# Antibody changes against an archaeal SUI1 homolog

The target is the protein translation factor SUI1 homolog from Archaea: MFDVKLPGEFLEIEKELEKAEEKIKVRIEKRKWGRVVTIIEGIQSDPKKVASYLKSRLGCGGSVKEGYILLQGDHRKRIKKLLADCGYREEQIEVF

The starting antibody Fv, numbered sequentially along each chain: VH: EVQLVESGGGLVKPGGSLKLSCTASGFTFSDYSMSWVRQTPEKRLEWVAFILHNSSEIYYPDTVKGRFTISRDNAENTLYLQMSSLKSEDTAIYYCARFDIDSLDYWGLGTTLTVSS VL: DIQMTQSPSSLSASLGGRVTITCKASQDIENLLAWYQHKPGKGPRLLIHYADTLQPGIPSRFSGSGSGRDYSFSISNLEPEDVATYYCLQTLDDMSFGAGTKLELK

Co-folded model of the target and the binder:
Amino acid sequence: MFDVKLPGEFLEIEKELEKAEEKIKVRIEKRKWGRVVTIIEGIQSDPKKVASYLKSRLGCGGSVKEGYILLQGDHRKRIKKLLADCGYREEQIEVF
Amino acid sequence: EVQLVESGGGLVKPGGSLKLSCTASGFTFSDYSMSWVRQTPEKRLEWVAFILHNSSEIYYPDTVKGRFTISRDNAENTLYLQMSSLKSEDTAIYYCARFDIDSLDYWGLGTTLTVSS
Amino acid sequence: DIQMTQSPSSLSASLGGRVTITCKASQDIENLLAWYQHKPGKGPRLLIHYADTLQPGIPSRFSGSGSGRDYSFSISNLEPEDVATYYCLQTLDDMSFGAGTKLELK
Repeated sequence: MFDVKLPGEFLEIEKELEKAEEKIKVRIEKRKWGRVVTIIEGIQSDPKKVASYLKSRLGCGGSVKEGYILLQGDHRKRIKKLLADCGYREEQIEVF
Repeated sequence: EVQLVESGGGLVKPGGSLKLSCTASGFTFSDYSMSWVRQTPEKRLEWVAFILHNSSEIYYPDTVKGRFTISRDNAENTLYLQMSSLKSEDTAIYYCARFDIDSLDYWGLGTTLTVSS
Repeated sequence: DIQMTQSPSSLSASLGGRVTITCKASQDIENLLAWYQHKPGKGPRLLIHYADTLQPGIPSRFSGSGSGRDYSFSISNLEPEDVATYYCLQTLDDMSFGAGTKLELK
């Protein structure tokens, strides 16, 4: 009998490969009172952890929404570097 | 240190006019949107005007629309509120306040307007 | 217009105690809620913005929470300097304030 199970280290590699396939889009939206928000789409691997890191490093408010991360303010200048700290490559990230 | 200093308050009869000023220091005034907020004798806080950092957008509540005009002079670091057709319910302490990201983060000490016959 | 219902209108508490003030919005305000302390002869002081984010220099005994329409503000370890009136403010659409809560010491 042949029983093939993925060991724990192979499951971690599979998750890393799936994360490496994510396509991240960053854009801003205008709100009333001249407020600007940064919208980050395409993060499927633990978006709450990513959002918590971004909020802490940027010193801003924000939340995880269905399908995207919302941050208060315009963070386009720093966002690629901070997402790299979260393990994303620059080629995965498109900033509009 | 951020400072906002209001001036120009006083006693005015109903139907009269008055112009308030607010001088800003300790920050780059032209980078910030500004607001006027008043406190009534009943201790309620009421927003009365908002102006974007470059004056391109201006907002008023219906209670003052058409009677109040907010403006700013970024070269002089000064915010203004021109008030006309004043009513007794306009009696209040008027505060100048700075808007940053999502809230009014610094306020002046206020200047008092009394509208009484 | 977004109505802000603040409760209670006044409260009295002992030094070292804890108080909680609430604000309810007439619609979801997306955490765009600030809390202010106001003392006579001074301008209001921003304590908390974005529902739960403490302003720099504000003691951690002040806290905020909530989402959607329902928001809370708490002061722990009450000190004499906390005697003031407290207000909430929403900034989603046209600014509007709660009616205020006057805090007194017993």

All structures and binding effects here are model predictions, so experiments might show something different.

## VH isoleucine 101 to glycine and VL leucine 32 to phenylalanine

In the starting design, which is the first parent sequence, VH Ile101 in CDR-H3 rests against target Gln72, and VL Leu32 in CDR-L1 against target Arg35. Would you expect changing them to glycine and phenylalanine, respectively, to loosen the antibody's hold?

No, the predicted hold is about the same, and neither change is kept. Gly101 only grazes target Arg35, while Phe32 meets both Arg35 and Gln72. VL Glu30 gains a salt bridge to target Arg31, and VL Thr91 a hydrogen bond to target Arg35. These gains may offset the loss of the isoleucine.

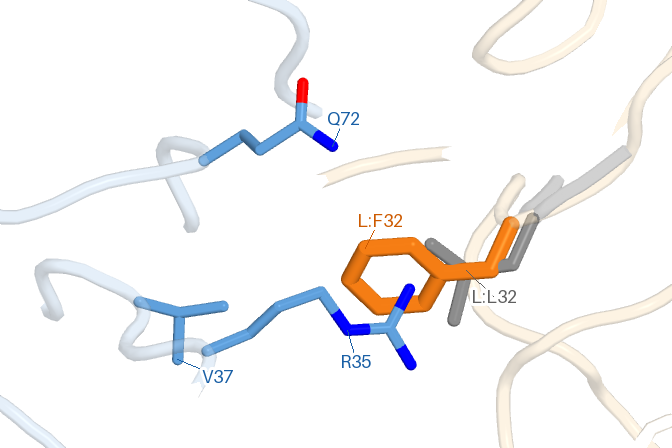
VL leucine 32 to phenylalanine near target Arg35, Val37 and Gln72, with the old side chain gray, the new one orange and target residues blue. Each close-up shows one of several predicted models, with close polar atoms joined by dashes; the discussion ignores those that don't recur across predictions.

## VH tyrosine 59 to tryptophan

VH Tyr59 in CDR-H2 lies against target Trp33. Does binding survive a change to tryptophan intact?

Yes, predicted binding is intact but no better, so the parent sequence stays. The larger ring reaches target Lys32 as well as Trp33, which apparently adds little.

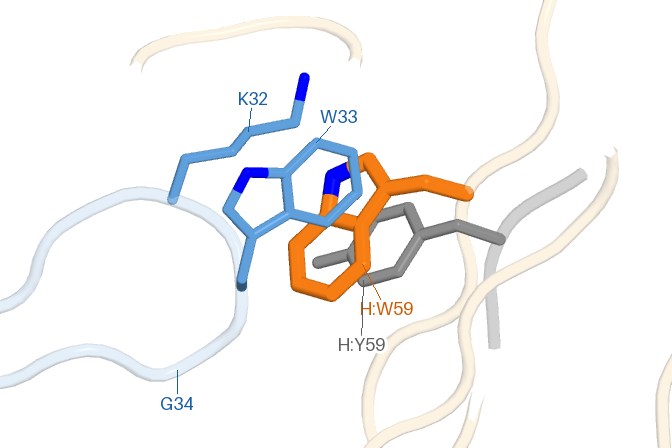
VH tyrosine 59 to tryptophan beside target Lys32, Trp33 and Gly34.

## VL aspartate 93 to leucine

VL Asp93 in CDR-L3 sits against target Lys32 and forms a salt bridge with it. Imagine a mutant that differs from the parent sequence only by leucine here. How would its affinity compare?

Predicted affinity is comparable, and the change is set aside. Leucine loses the bridge and merely brushes target Lys32 and Trp33. The charge pair may be dispensable because VL Asp94 also pairs with that lysine in the parent sequence.

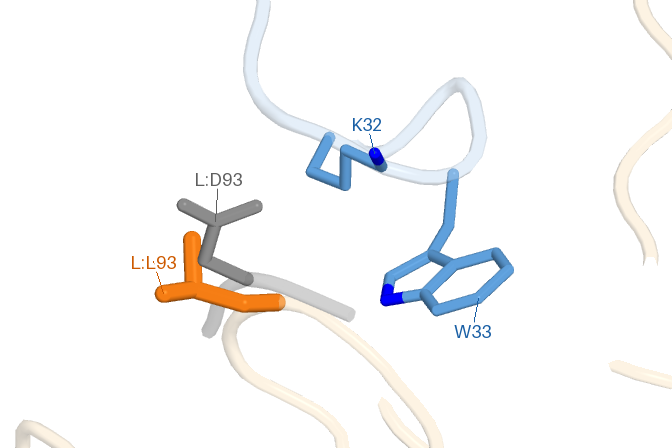
VL aspartate 93 to leucine near target Lys32 and Trp33.

## VL leucine 32 to methionine and VL aspartate 94 to glycine

VL Leu32 contacts target Arg35, and VL Asp94 in CDR-L3 makes a salt bridge to target Lys32. Does putting methionine at 32 and glycine at 94 hurt or help?

Neither, by prediction, so the parent sequence stands. Methionine preserves the Arg35 contact, while glycine loses the bridge and skims target Trp33. VH Leu52 picks up target Gly34, and VL Thr91 loses its backbone hydrogen bond to target Trp33. Neither bridge to Lys32 seems essential on its own.

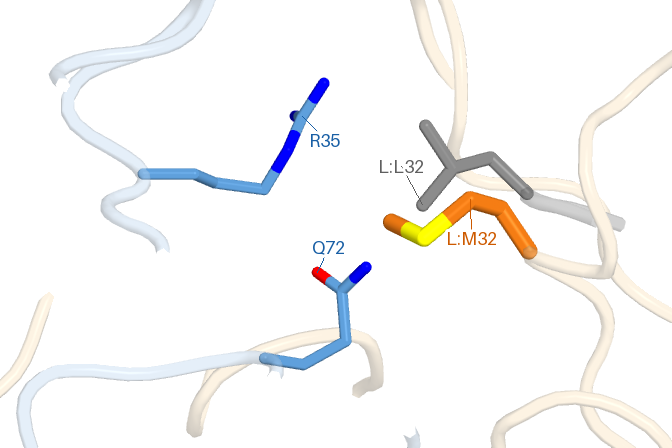
VL leucine 32 to methionine near target Arg35 and Gln72.

## VL threonine 91 to tryptophan

VL Thr91 in CDR-L3 makes a backbone hydrogen bond to target Trp33. Does a mutant with tryptophan here show enhanced affinity over the parent sequence?

Yes, predicted affinity is enhanced, and this mutant becomes the parent sequence. Trp91 retains the hydrogen bond and also presses against target Trp33. Its broad ring probably helps bury the target's aromatic side chain, as a small threonine cannot. Nearby, VL Asp93 trades its salt bridge to target Lys32 for a backbone hydrogen bond.

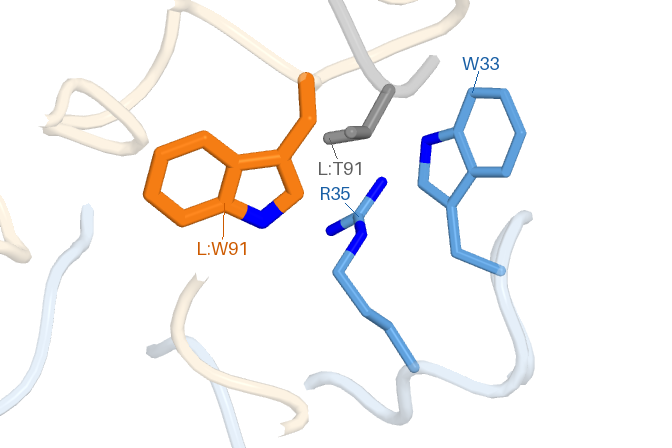
VL threonine 91 to tryptophan beside target Trp33 and Arg35.

## VH tyrosine 59 to tryptophan and VL tyrosine 50 to arginine

VH Tyr59 now touches target Lys32 and Trp33, while VL Tyr50 in CDR-L2 lies across target Cys60, Gly61 and Gln72. With tryptophan at VH 59 and arginine at VL 50, does the mutant lose or gain affinity?

It gains predicted affinity, and both changes are carried forward. Trp59 keeps the same partners. Arg50 settles against target Gly59 and Cys60 and hydrogen bonds to the Gly59 backbone. VH Leu52 also gains contact with target Trp33, and VL Glu30 with target Gly62.

Arginine's long, hydrogen-donating side chain suits the exposed backbone of a glycine-rich loop. Since Trp59 alone was neutral earlier, Arg50 is the likelier contributor, but it is not tested alone and the pair may cooperate.

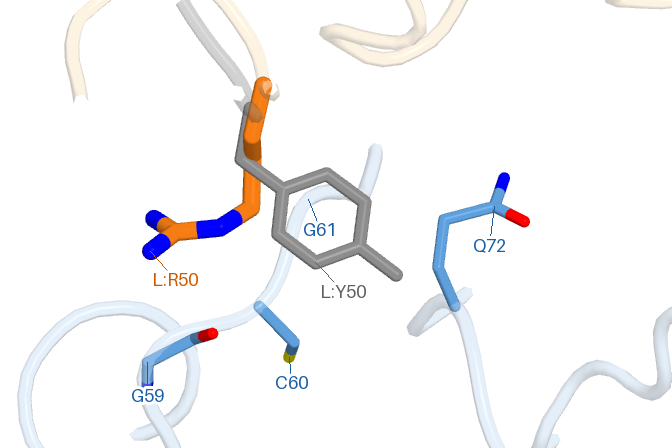
VL tyrosine 50 to arginine near target Gly59, Cys60, Gly61 and Gln72.

## VL tryptophan 91 to phenylalanine and VL leucine 92 to glutamate

In CDR-L3, VL Trp91 lies against target Trp33 and makes a backbone hydrogen bond to it, and VL Leu92 makes one to target Arg35. Would you expect phenylalanine at 91 and glutamate at 92 to loosen the hold?

Yes, the predicted hold is far looser, and both changes are dropped. The two backbone bonds persist, and Phe91 touches target Trp33 and Arg35. Farther away, VH Leu52 leaves target Trp33, VL Asp28 loses its hydrogen bond to target Ser63, and VL Glu30 swaps a backbone bond with target Gly62 for a hydrogen bond to Ser63. The smaller ring or the added charge may shift how CDR-L1 sits, but their effects cannot be separated.

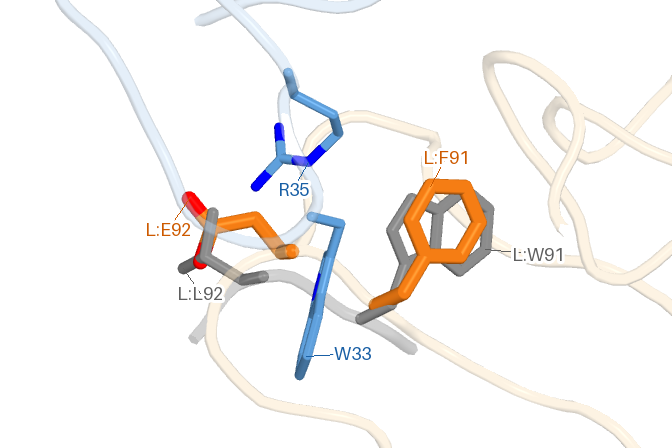
VL tryptophan 91 to phenylalanine and leucine 92 to glutamate beside target Trp33 and Arg35.

## VL asparagine 31 to aspartate

VL Asn31 in CDR-L1 touches target Gly61 and hydrogen bonds to target Lys55 and the Gly62 backbone. Does binding survive a change to aspartate intact?

Yes, and predicted binding improves, making this the new parent sequence. Asp31 keeps both glycine contacts and turns the link to the helix residue Lys55 into a salt bridge. Adding a complementary charge with almost no change in shape is the likely benefit. VL Glu30 also shifts from target Gly62 to Ser63 and gains a backbone hydrogen bond to target Gln72.

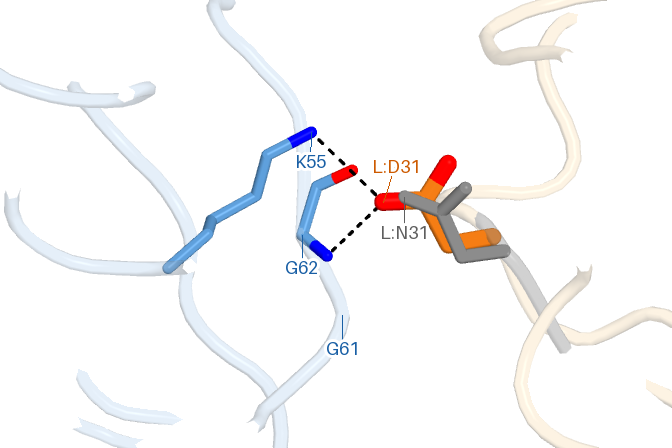
VL asparagine 31 to aspartate near target Lys55, Gly61 and Gly62.

## VH phenylalanine 50 to leucine

VH Phe50 in CDR-H2 is one of the side chains around target Trp33. Picture the parent sequence with only this residue changed, to leucine. How would affinity compare?

Computed affinity is roughly unchanged, and phenylalanine stays. Leucine still meets target Trp33, and VH Ile101 gains contact with target Gly34 and Arg35. A nonpolar side chain seems sufficient here, aromatic or not.

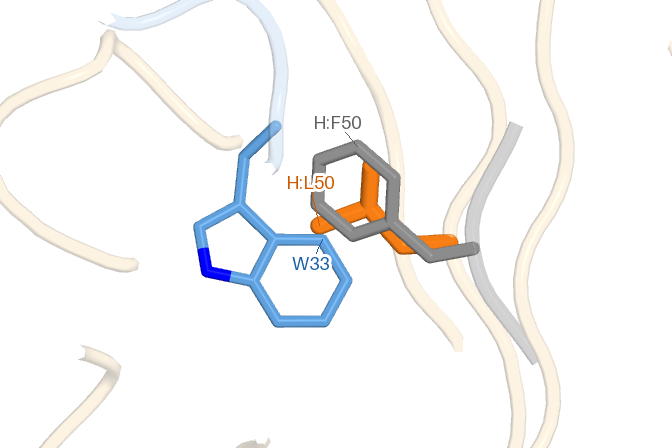
VH phenylalanine 50 to leucine beside target Trp33.

## VH isoleucine 101 to glutamine

VH Ile101 has no lasting contact with the target in the current parent sequence. Does changing it to glutamine hurt or help?

It does neither in the prediction and is not adopted. Glutamine finds no steady partner either, so its polar group probably has little to contribute.

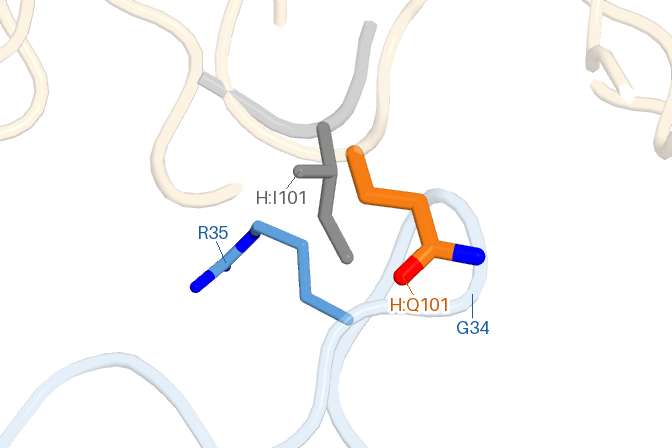
VH isoleucine 101 to glutamine with target Gly34 and Arg35.

## VH leucine 52 to glutamate

VH Leu52 in CDR-H2 now only brushes target Trp33 and Gly34. Does the glutamate mutant show enhanced affinity?

No, modelled affinity is comparable, and the parent sequence is retained. Glutamate makes the same glancing contacts, while VH Ile101 and VL Leu32 come against target Arg35. This position appears peripheral enough to tolerate a charge.

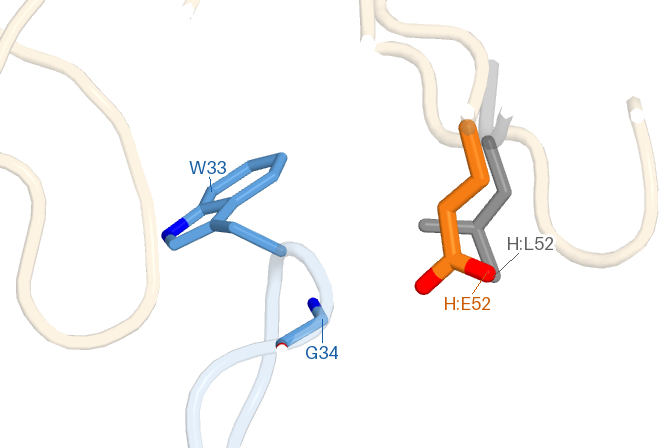
VH leucine 52 to glutamate near target Trp33 and Gly34.

## VL aspartate 31 to threonine

VL Asp31 pairs with target Lys55, touches target Gly61 and hydrogen bonds to the Gly62 backbone. Can you tell whether threonine here loses or gains affinity?

It loses a great deal of predicted affinity, so aspartate stays. Only the Gly62 bond remains, and VL Glu30 loses its backbone bond to target Gln72. Short, branched and neutral, threonine seems unable to engage Lys55, which asparagine reaches with a hydrogen bond and aspartate with a salt bridge.

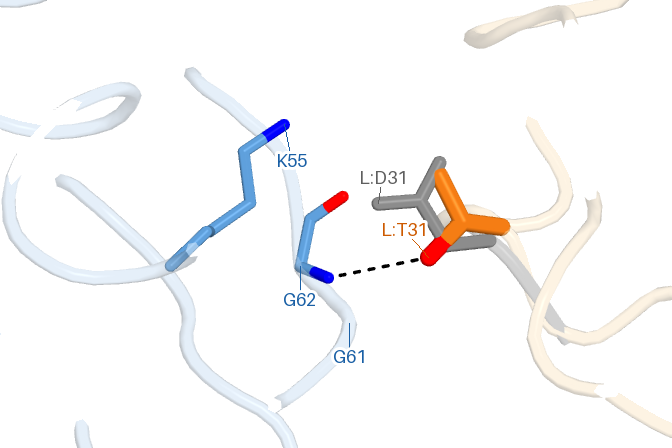
VL aspartate 31 to threonine near target Lys55, Gly61 and Gly62.

## VL glutamate 30 to arginine

VL Glu30 in CDR-L1 lies against target Ser63, Lys65 and Leu70, forms a salt bridge with Lys65, and hydrogen bonds to target Gln72 through both backbone and side chain. Would you expect arginine here to loosen the hold?

Yes, the predicted hold is much weaker, and the change is discarded. The mutant cannot be placed on the target with confidence, so its contacts are uncertain. A longer, positive side chain would plausibly repel Lys65 and disrupt the surrounding hydrogen bonds.

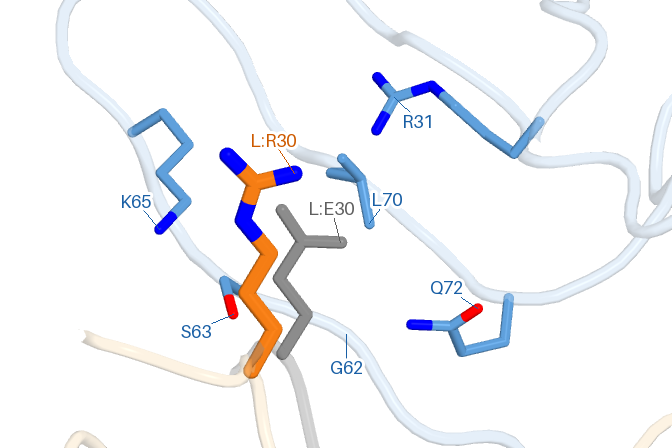
VL glutamate 30 to arginine with target Ser63, Lys65, Leu70 and Gln72.

## VL leucine 32 to phenylalanine

VL Leu32 now rests against target Gln72. Does binding survive intact with phenylalanine as the only change?

No, predicted binding weakens sharply, and leucine is kept. Phe32 touches target Arg35 and Gln72. VL Asp31 gains a backbone hydrogen bond to Gln72 and VL Trp91 reaches Arg35, but VL Glu30 loses a hydrogen bond to Gln72.

The same change was tolerated in the starting design alongside VH Gly101. The ring may now disturb a more closely fitted CDR-L1, though the contacts alone hardly explain so large a drop.

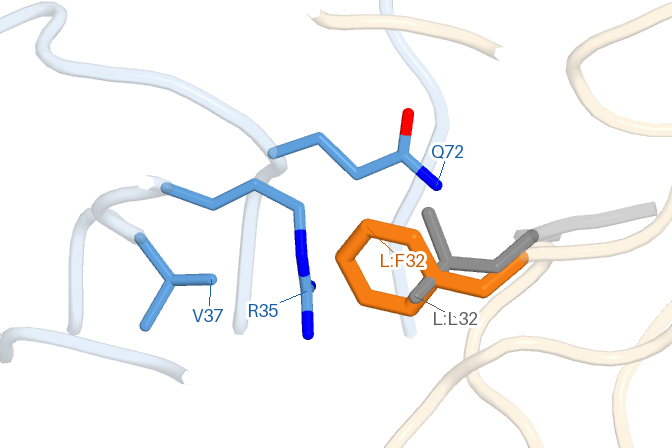
VL leucine 32 to phenylalanine near target Arg35, Val37 and Gln72.

## VL leucine 32 to aspartate and VL aspartate 94 to asparagine

VL Leu32 contacts target Gln72, while VL Asp94 now just grazes target Trp33. Imagine a mutant with aspartate at 32 and asparagine at 94. How would its affinity compare with that of the parent sequence?

Predicted affinity is far lower, and neither change is kept. Asp32 leaves Gln72 for a salt bridge with target Arg35, and Asn94 skims target Lys32 and Trp33. VH Glu57 gains a bridge to target Lys30, but VL Leu92 loses its backbone bond to target Arg35. The new charge pairs may not repay the lost packing and hydrogen bond, although neither change can be blamed alone.

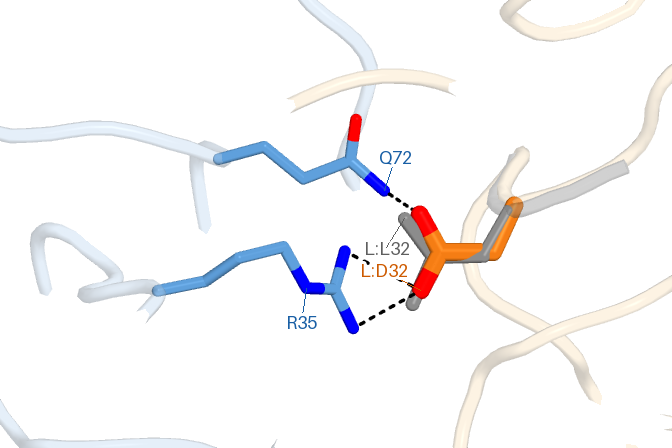
VL leucine 32 to aspartate near target Arg35 and Gln72.

## VH isoleucine 101 to tyrosine

VH Ile101 remains without a steady partner on the target. Does tyrosine here hurt or help?

Neither effect is predicted, so isoleucine stays. The ring reaches target Gly34, but this contact seems too marginal to matter, in keeping with the neutral glutamine mutant.

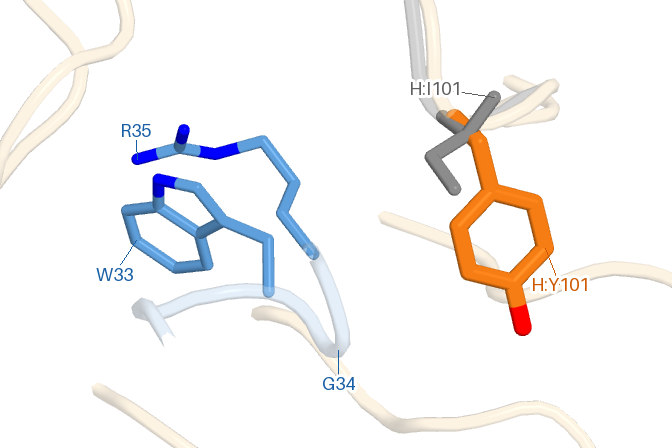
VH isoleucine 101 to tyrosine near target Trp33, Gly34 and Arg35.

## VH phenylalanine 50 to valine and VH leucine 52 to arginine

VH Phe50 sits against target Trp33, and VH Leu52 lightly touches target Trp33 and Gly34. Do valine at 50 and arginine at 52 together enhance affinity?

No, predicted affinity is comparable, and the parent sequence stands. Val50 still contacts Trp33, Arg52 leans on Gly34, and VL Leu32 gains contact with target Arg35. This fits the earlier signs that VH 50 accepts smaller nonpolar residues and VH 52 tolerates charge.

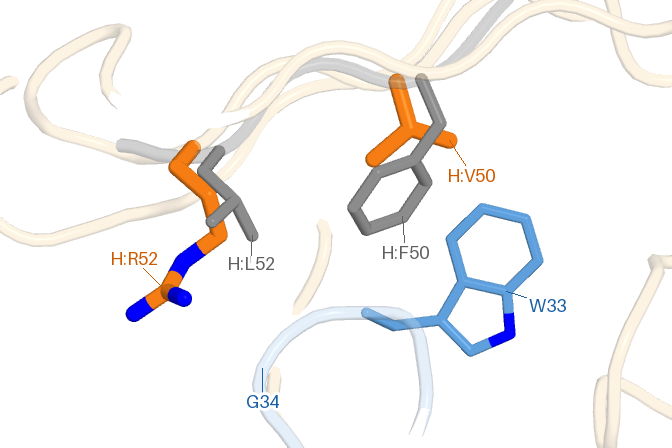
VH phenylalanine 50 to valine and leucine 52 to arginine beside target Trp33 and Gly34.

## What this target wants from a binder

The best design carries VH tyrosine 59 to tryptophan, VL asparagine 31 to aspartate, VL tyrosine 50 to arginine and VL threonine 91 to tryptophan. It is predicted to bind far better than the start, with a confidently modelled interface.

Its sequence is: VH: EVQLVESGGGLVKPGGSLKLSCTASGFTFSDYSMSWVRQTPEKRLEWVAFILHNSSEIWYPDTVKGRFTISRDNAENTLYLQMSSLKSEDTAIYYCARFDIDSLDYWGLGTTLTVSS VL: DIQMTQSPSSLSASLGGRVTITCKASQDIEDLLAWYQHKPGKGPRLLIHRADTLQPGIPSRFSGSGSGRDYSFSISNLEPEDVATYYCLQWLDDMSFGAGTKLELK

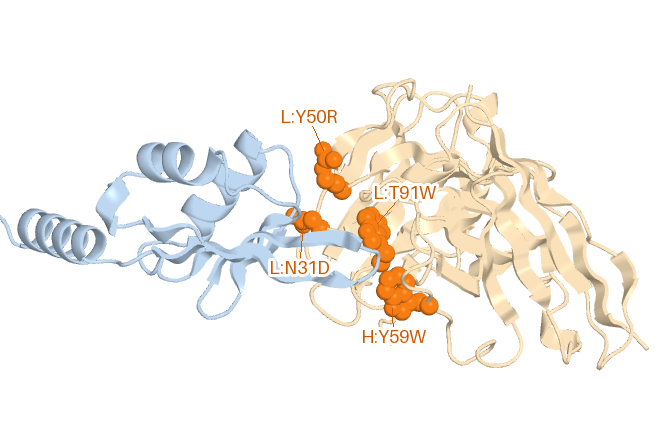
The whole final complex, with the target pale blue, the antibody pale orange and side chains that differ from the start as orange spheres.

The predictions favor a nonpolar enclosure for target Trp33, built from VH Trp47, Phe50, Trp59 and Phe99 with VL Trp91 and Met95. Tryptophan is favored at VL 91, while VH 50 can be smaller. Backbone hydrogen bonds from VL 91, 92 and 93 secure target Trp33, Arg35 and Lys32, respectively.

They also favor an acidic CDR-L1, with VL Asp31 facing target Lys55, and VL Asp28 and Glu30 facing target Ser63 and Lys65. Beside them, leucine suits VL 32 against target Gln72, and VL Arg50, adopted together with VH Trp59, supplies a hydrogen bond to the target's Gly59 backbone.

VH 52, VH 101 and, in the starting design, the side chains of VL 93 and 94 look forgiving but offer no predicted gain. Once this interface is in place, the predictions argue against a positive charge at VL 30, threonine at VL 31 and phenylalanine at VL 32. They also disfavor combining VL Phe91 with Glu92, or VL Asp32 with Asn94, where the new salt bridges do not make up for what is lost.